Side-chain swaps in a minibinder against a glutaredoxin family protein

The starting design was a helical minibinder of 76 residues, modelled with its fourth helix lying against a glutaredoxin family protein from Planctomycetota. All structures here were predicted and all outcomes computed from their interfaces, not measured.

Target sequence: MKIRIYSRQGCHLCEHAIDLVQSFRDDSEVVDVDSDPELIAQYGHRVPVIEIDGQSVLEGRIDESNVRRVLAEH

Starting binder sequence: GPLYNFTKEMYEYFLKGPQSPEEIRKYLKKLDTEEGKEFLKTLSKRELRIIYHRAKRYGGLSEELYKELKELFKKQ

Along that helix, the binder's Arg46, Arg49, Arg54 and Arg57 formed salt bridges with the target's Glu64, Asp26, Asp19 and Glu15, respectively. Binder Ile50 rested against target Asp19 and Ser23, while binder His53 and Tyr58 hydrogen-bonded to target Asp26 and Glu15. Each trial changed the running best, initially this design, and was compared with it.

The first trial, Arg54Met/Arg57Met, decreased predicted affinity sharply. The arginines had paired with target Asp19 and Glu15, and the variant could not be placed reliably on the target. Methionine is long but uncharged, so lost charge pairing was the likely cause.

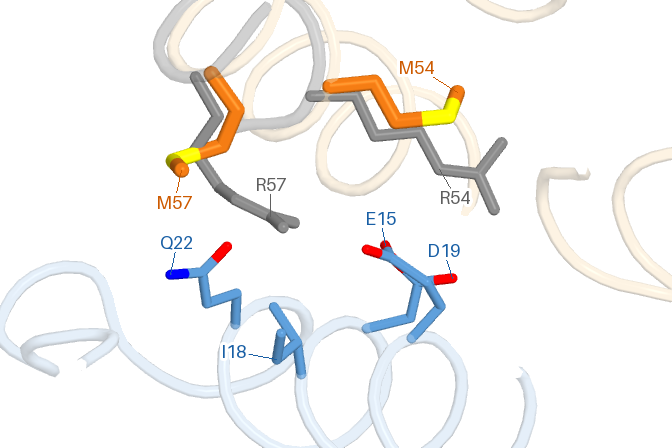
Arg54Met/Arg57Met laid onto the earlier pose, with old side chains in gray, new ones in orange, and target Glu15, Ile18, Asp19 and Gln22 in blue. These views use one predicted model apiece and draw its polar contacts as dashes; the text counts only contacts that most of the models share.

Lys26Ile, in the binder's second helix, left predicted affinity about the same. Neither side chain made lasting contact with the target, and the swap was not kept.

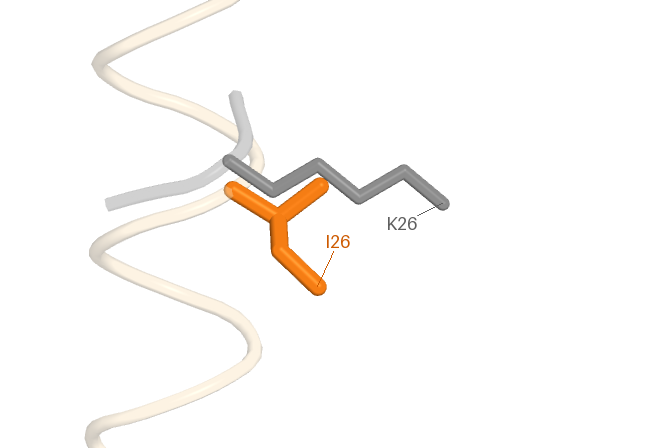
Lys26Ile, with no target residue close enough to draw.

With Gln19Asn/His53Phe, predicted affinity decreased greatly, and no dependable binding arrangement emerged. Binder Gln19, in a loop, had only grazed target His12, whereas His53 had lain against target Gln22 and Asp26. Phenylalanine keeps a ring but cannot hydrogen-bond to that aspartate, making it the likelier culprit.

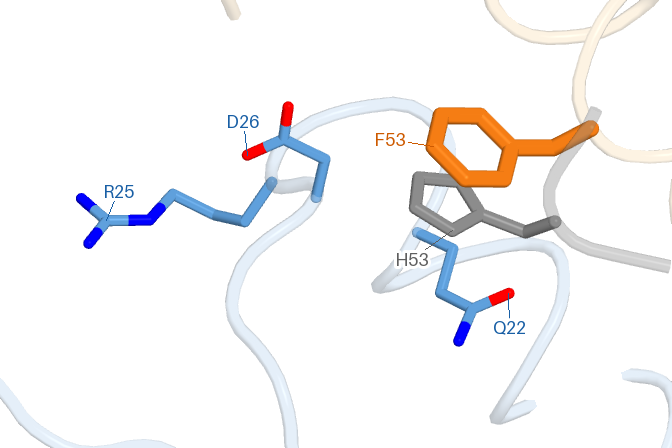
His53Phe beside target Gln22, Arg25 and Asp26.

Arg54Lys/Arg57Ala brought a large decrease in predicted affinity and left the binder's position uncertain. Lysine retained a positive charge for target Asp19, though with less reach than arginine, while alanine could not bridge to target Glu15. Either change may have done the damage.

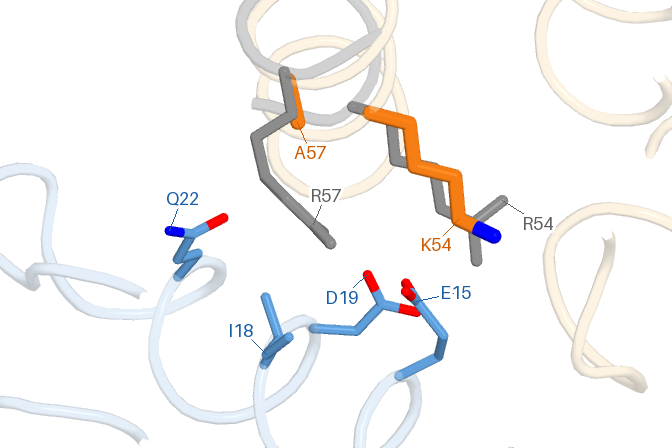
Arg54Lys/Arg57Ala laid onto the earlier pose, with target Glu15, Ile18, Asp19 and Gln22.

Gln76Asn made no appreciable difference to predicted affinity. The binder's terminal residue had no stable target partner at either length, and glutamine stayed.

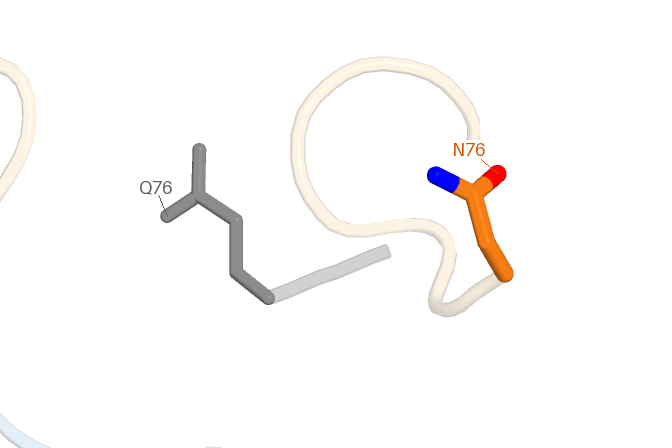
Gln76Asn, with the old binder laid onto the new pose and no target residue nearby.

Pro18Ala/His53Leu decreased predicted affinity steeply, with no trustworthy model of the complex. The loop proline had merely brushed target His12. Leucine, like phenylalanine, could not replace the histidine's hydrogen bond to target Asp26, a plausible cause, although losing the proline may also have mattered.

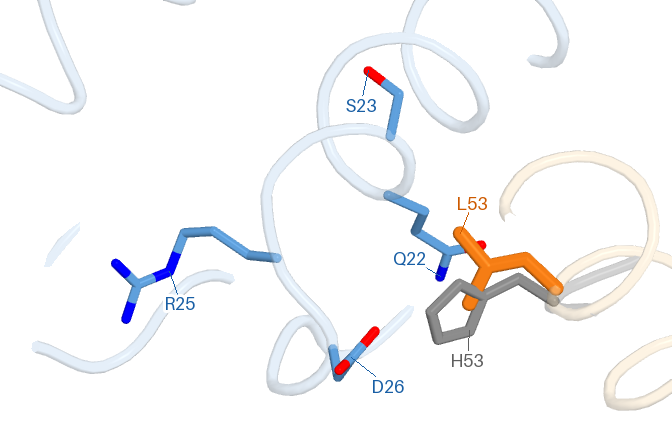
His53Leu laid onto the earlier pose, with target Gln22, Ser23, Arg25 and Asp26.

After Gln19Pro, predicted affinity was essentially unchanged. This loop position lost its faint contact with target His12, which had apparently contributed little. The starting design remained the running best.

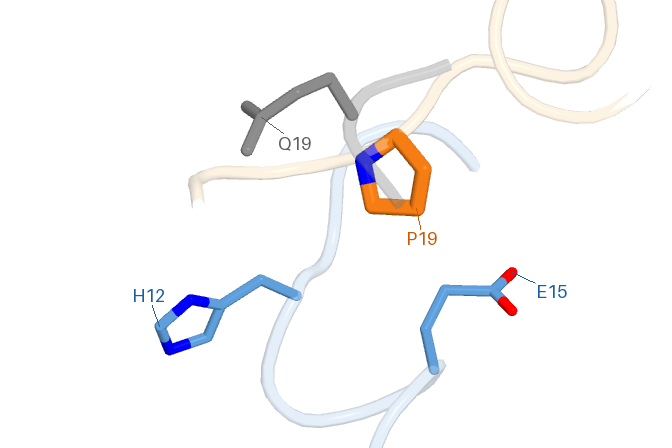
Gln19Pro near target His12 and Glu15.

Gln19Leu/Arg49Leu decreased predicted affinity, and the variant's placement was doubtful. Binder Arg49 had lain across target Gln22, Ser23 and Phe24, hydrogen-bonded to the Ser23 backbone and paired with Asp26. Leucine offers neither polar interaction. Since binder position 19 had tolerated proline, the missing arginine seemed the better explanation.

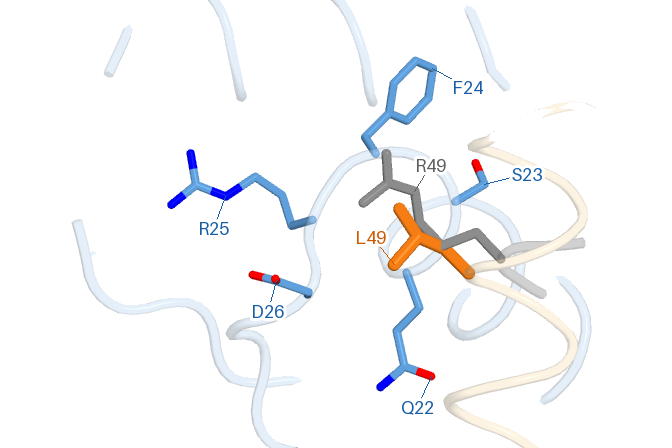
Arg49Leu against target residues Gln22 through Asp26.

For Arg46Phe/Gln76Ser, the decrease in predicted affinity was large, and the binder found no convincing seat. Its terminal glutamine had held no steady contact, but Arg46 had leaned on target Ser23 and Phe24, hydrogen-bonded to Ser23 and paired with Glu64. Losing those polar contacts probably outweighed any relief of repulsion from the target's nearby Arg68.

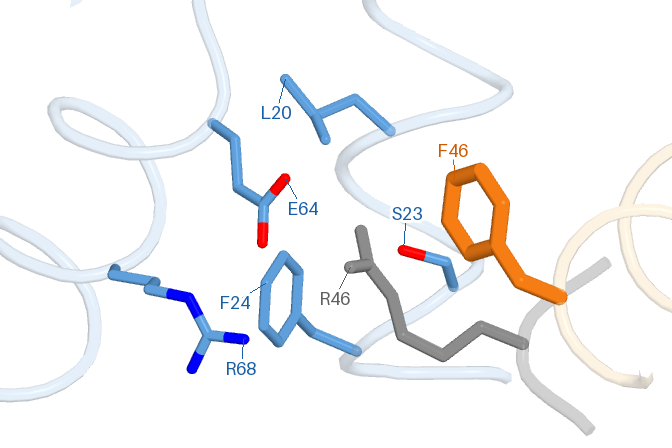
Arg46Phe among target Leu20, Ser23, Phe24, Glu64 and Arg68.

His53Trp/Phe73Tyr strongly decreased predicted affinity and gave no reliable complex. Binder Phe73, in the fifth helix, had scarcely reached target Asp26. Tryptophan can donate a hydrogen bond, but its larger ring may not have reproduced histidine's fit against that aspartate. All three histidine replacements had fared badly, though each came with another swap.

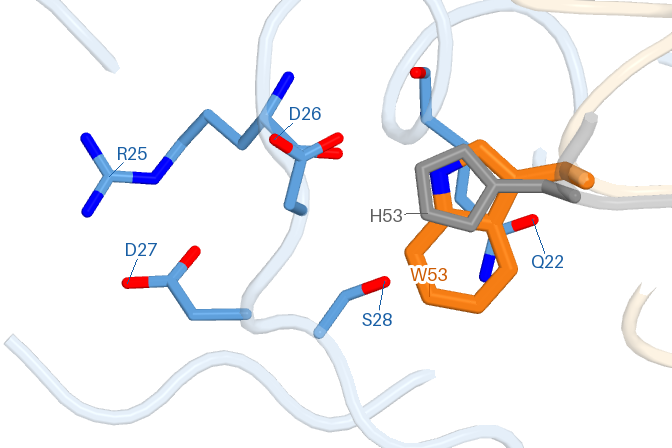
His53Trp laid onto the earlier pose, with target Gln22, Arg25, Asp26, Asp27 and Ser28.

Gly17Asp increased predicted affinity. Where the loop glycine had made no lasting contact, aspartate hydrogen-bonded to target His12, and the backbone of binder Pro18 gained a hydrogen bond to the same residue. A carboxylate readily accepts a hydrogen bond from histidine, so the loop probably became an extra anchor outside the main helix. This variant became the running best.

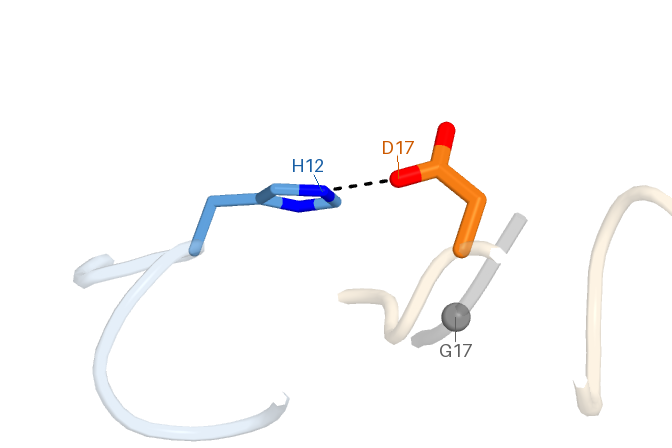
Gly17Asp beside target His12.

Pro21Glu, in the second helix, decreased predicted affinity. Both residues only skimmed target Gln9. Binder Ile24 gained packing against target Glu15, but binder Arg49 lost a hydrogen bond that it had made to the target's Phe24 backbone in the running best. Replacing the rigid proline may have shifted how the binder sat.

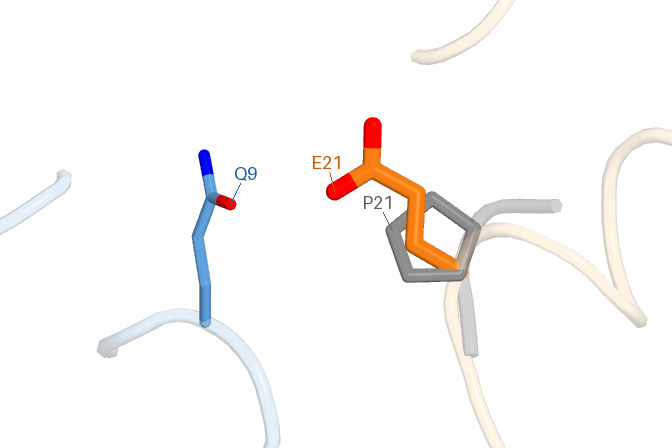
Pro21Glu near target Gln9.

With Lys30Phe, predicted affinity decreased. This second-helix position had no persistent target contact before or after, yet the backbone hydrogen bond from binder Pro18 to target His12 disappeared. The bulky ring may have disturbed the loop indirectly.

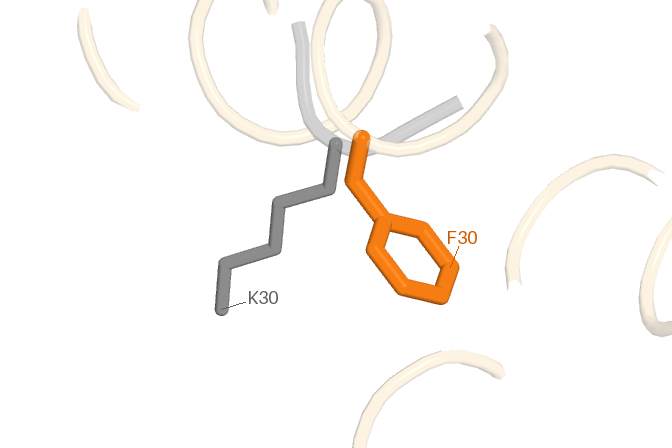
Lys30Phe, with no target residue within drawing range.

Pro18Ser/Tyr58Trp led to a decrease in predicted affinity. Binder positions 17 and 18 both lost their hydrogen bonds to target His12, and tryptophan hardly met target Glu15, with which tyrosine had both packed and hydrogen-bonded. Binder Arg57 also traded a hydrogen bond to target Gln22 for packing against target Ile18. A looser loop and the missing tyrosine hydroxyl were both plausible causes.

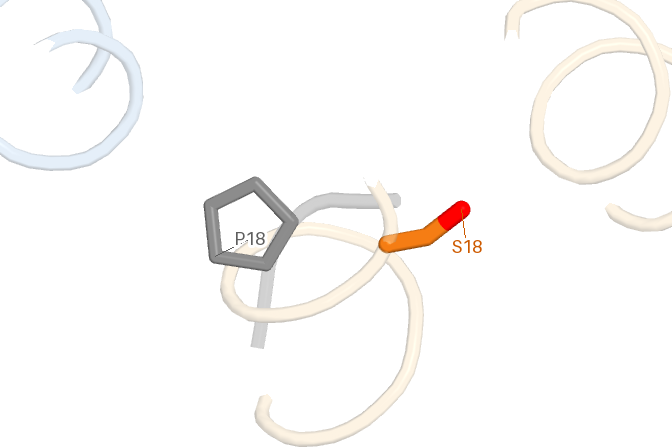
Pro18Ser, with the old binder laid onto the new pose and no target residue in range.

Leu69Phe, in the fifth helix, decreased predicted affinity. Neither residue engaged the target steadily, and binder Arg57 even gained a salt bridge to target Asp19. The contacts did not explain this result.

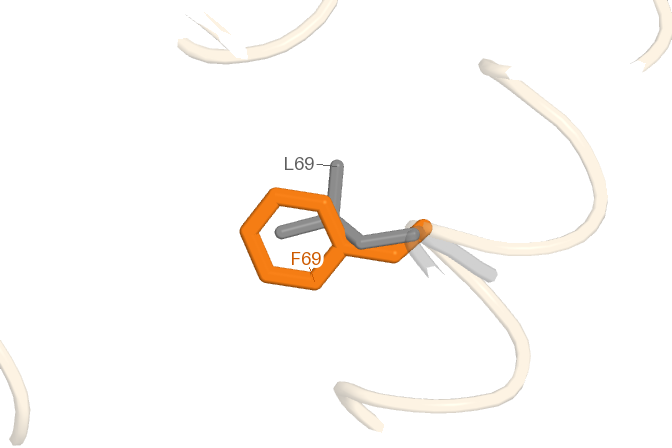
Leu69Phe, with no target residue near enough to show.

Under Pro18Asn/Glu23Lys, predicted affinity decreased sharply. Binder position 23, in the second helix, remained without a stable partner. Asparagine only grazed target His12 and Glu15, the loop's hydrogen bonds to His12 were lost, and binder Arg49 let go of the target's Phe24 backbone. As with serine, this suggested that proline had held the loop in a useful shape, although the charge reversal could have contributed.

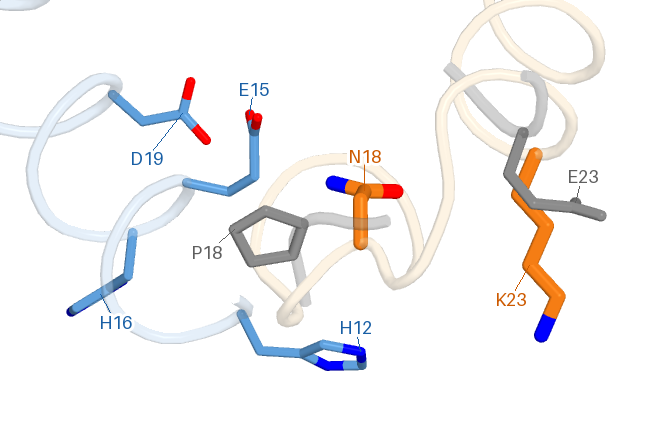
Pro18Asn/Glu23Lys with target His12, Glu15, His16 and Asp19.

Ile24Met/Gly60Tyr increased predicted affinity, and both swaps joined Gly17Asp in the running best. Methionine in the second helix touched target Glu15 as lightly as isoleucine had, and loop position 60 had no steady contact either way. The contacts revealed neither the reason for the gain nor which swap supplied it.

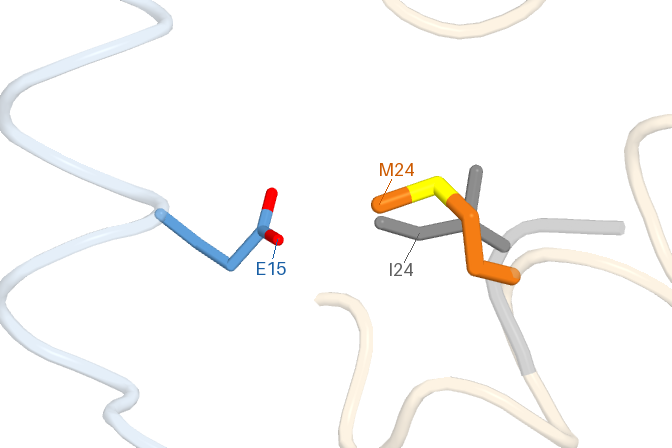
Ile24Met near target Glu15.

Tyr27Met/Glu68Val greatly decreased predicted affinity, leaving the binding arrangement unresolved. Neither original residue, in the binder's second and fifth helices, had held on to the target. The swaps may instead have unsettled the binder's own fold, since one removed an aromatic ring and the other introduced valine, a poor helix former.

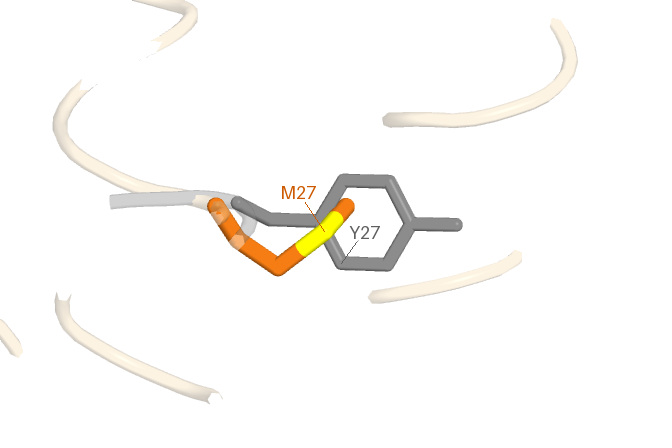
Tyr27Met laid onto the earlier pose, with no target residue close by.

With Gln19Pro/Lys75Arg, predicted affinity increased, and both swaps were kept. Neither the loop position nor the fifth-helix position had a lasting target contact before or after. Binder Pro18, however, now nestled against target Glu15, while binder Arg49 lost its hydrogen bond to the target's Phe24 backbone. Gln19Pro alone had been neutral earlier, so a stiffer loop may have helped only once Asp17 was present, or Lys75Arg may have contributed.

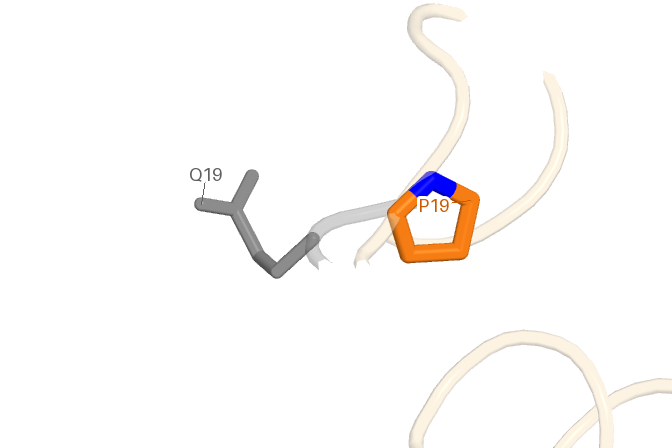
Gln19Pro, with no target residue close enough to appear.

That variant, Gly17Asp/Gln19Pro/Ile24Met/Gly60Tyr/Lys75Arg, was the best overall. Its interface was modelled with confidence, and its predicted affinity was far above that of the starting design.

Final binder sequence: GPLYNFTKEMYEYFLKDPPSPEEMRKYLKKLDTEEGKEFLKTLSKRELRIIYHRAKRYGYLSEELYKELKELFKRQ

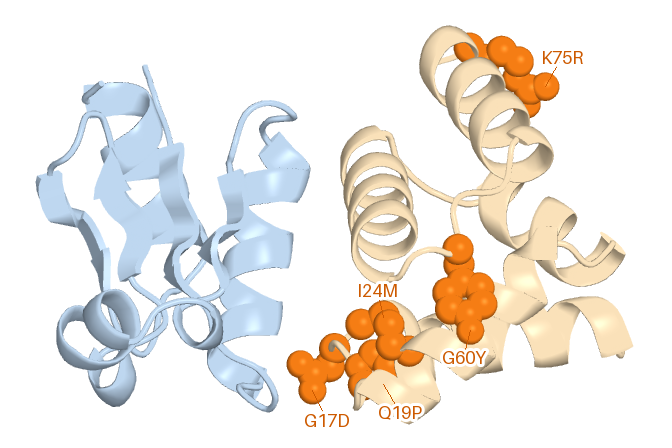
The whole final complex, with the target in pale blue, the binder in pale orange and side chains that differ from the start as orange spheres.

Against this target, the predictions favored a helix that met acidic side chains with long, positive ones: binder Arg46, Arg49, Arg54 and Arg57 opposite target Glu64, Asp26, Asp19 and Glu15. Beside these, they favored a compact hydrogen-bonding ring, binder His53, at target Gln22 and Asp26, and a hydroxyl-bearing ring, binder Tyr58, at target Glu15. Binder Ile50 supplied nonpolar packing but was never varied. Because every change to this helix came in a pair of swaps, each position's individual importance remained an inference.

The predictions also favored a loop anchored on target His12, with a hydrogen-bond acceptor at binder Asp17, the only gain traced to a single swap, and a rigid Pro18 next to it. They disfavored designs that traded the helix's charged or polar contacts for hydrophobic side chains, or that replaced binder Pro18 or Pro21. Even away from the interface, phenylalanine at binder position 30 or 69 decreased predicted affinity, so a residue without a target contact was not necessarily free to change.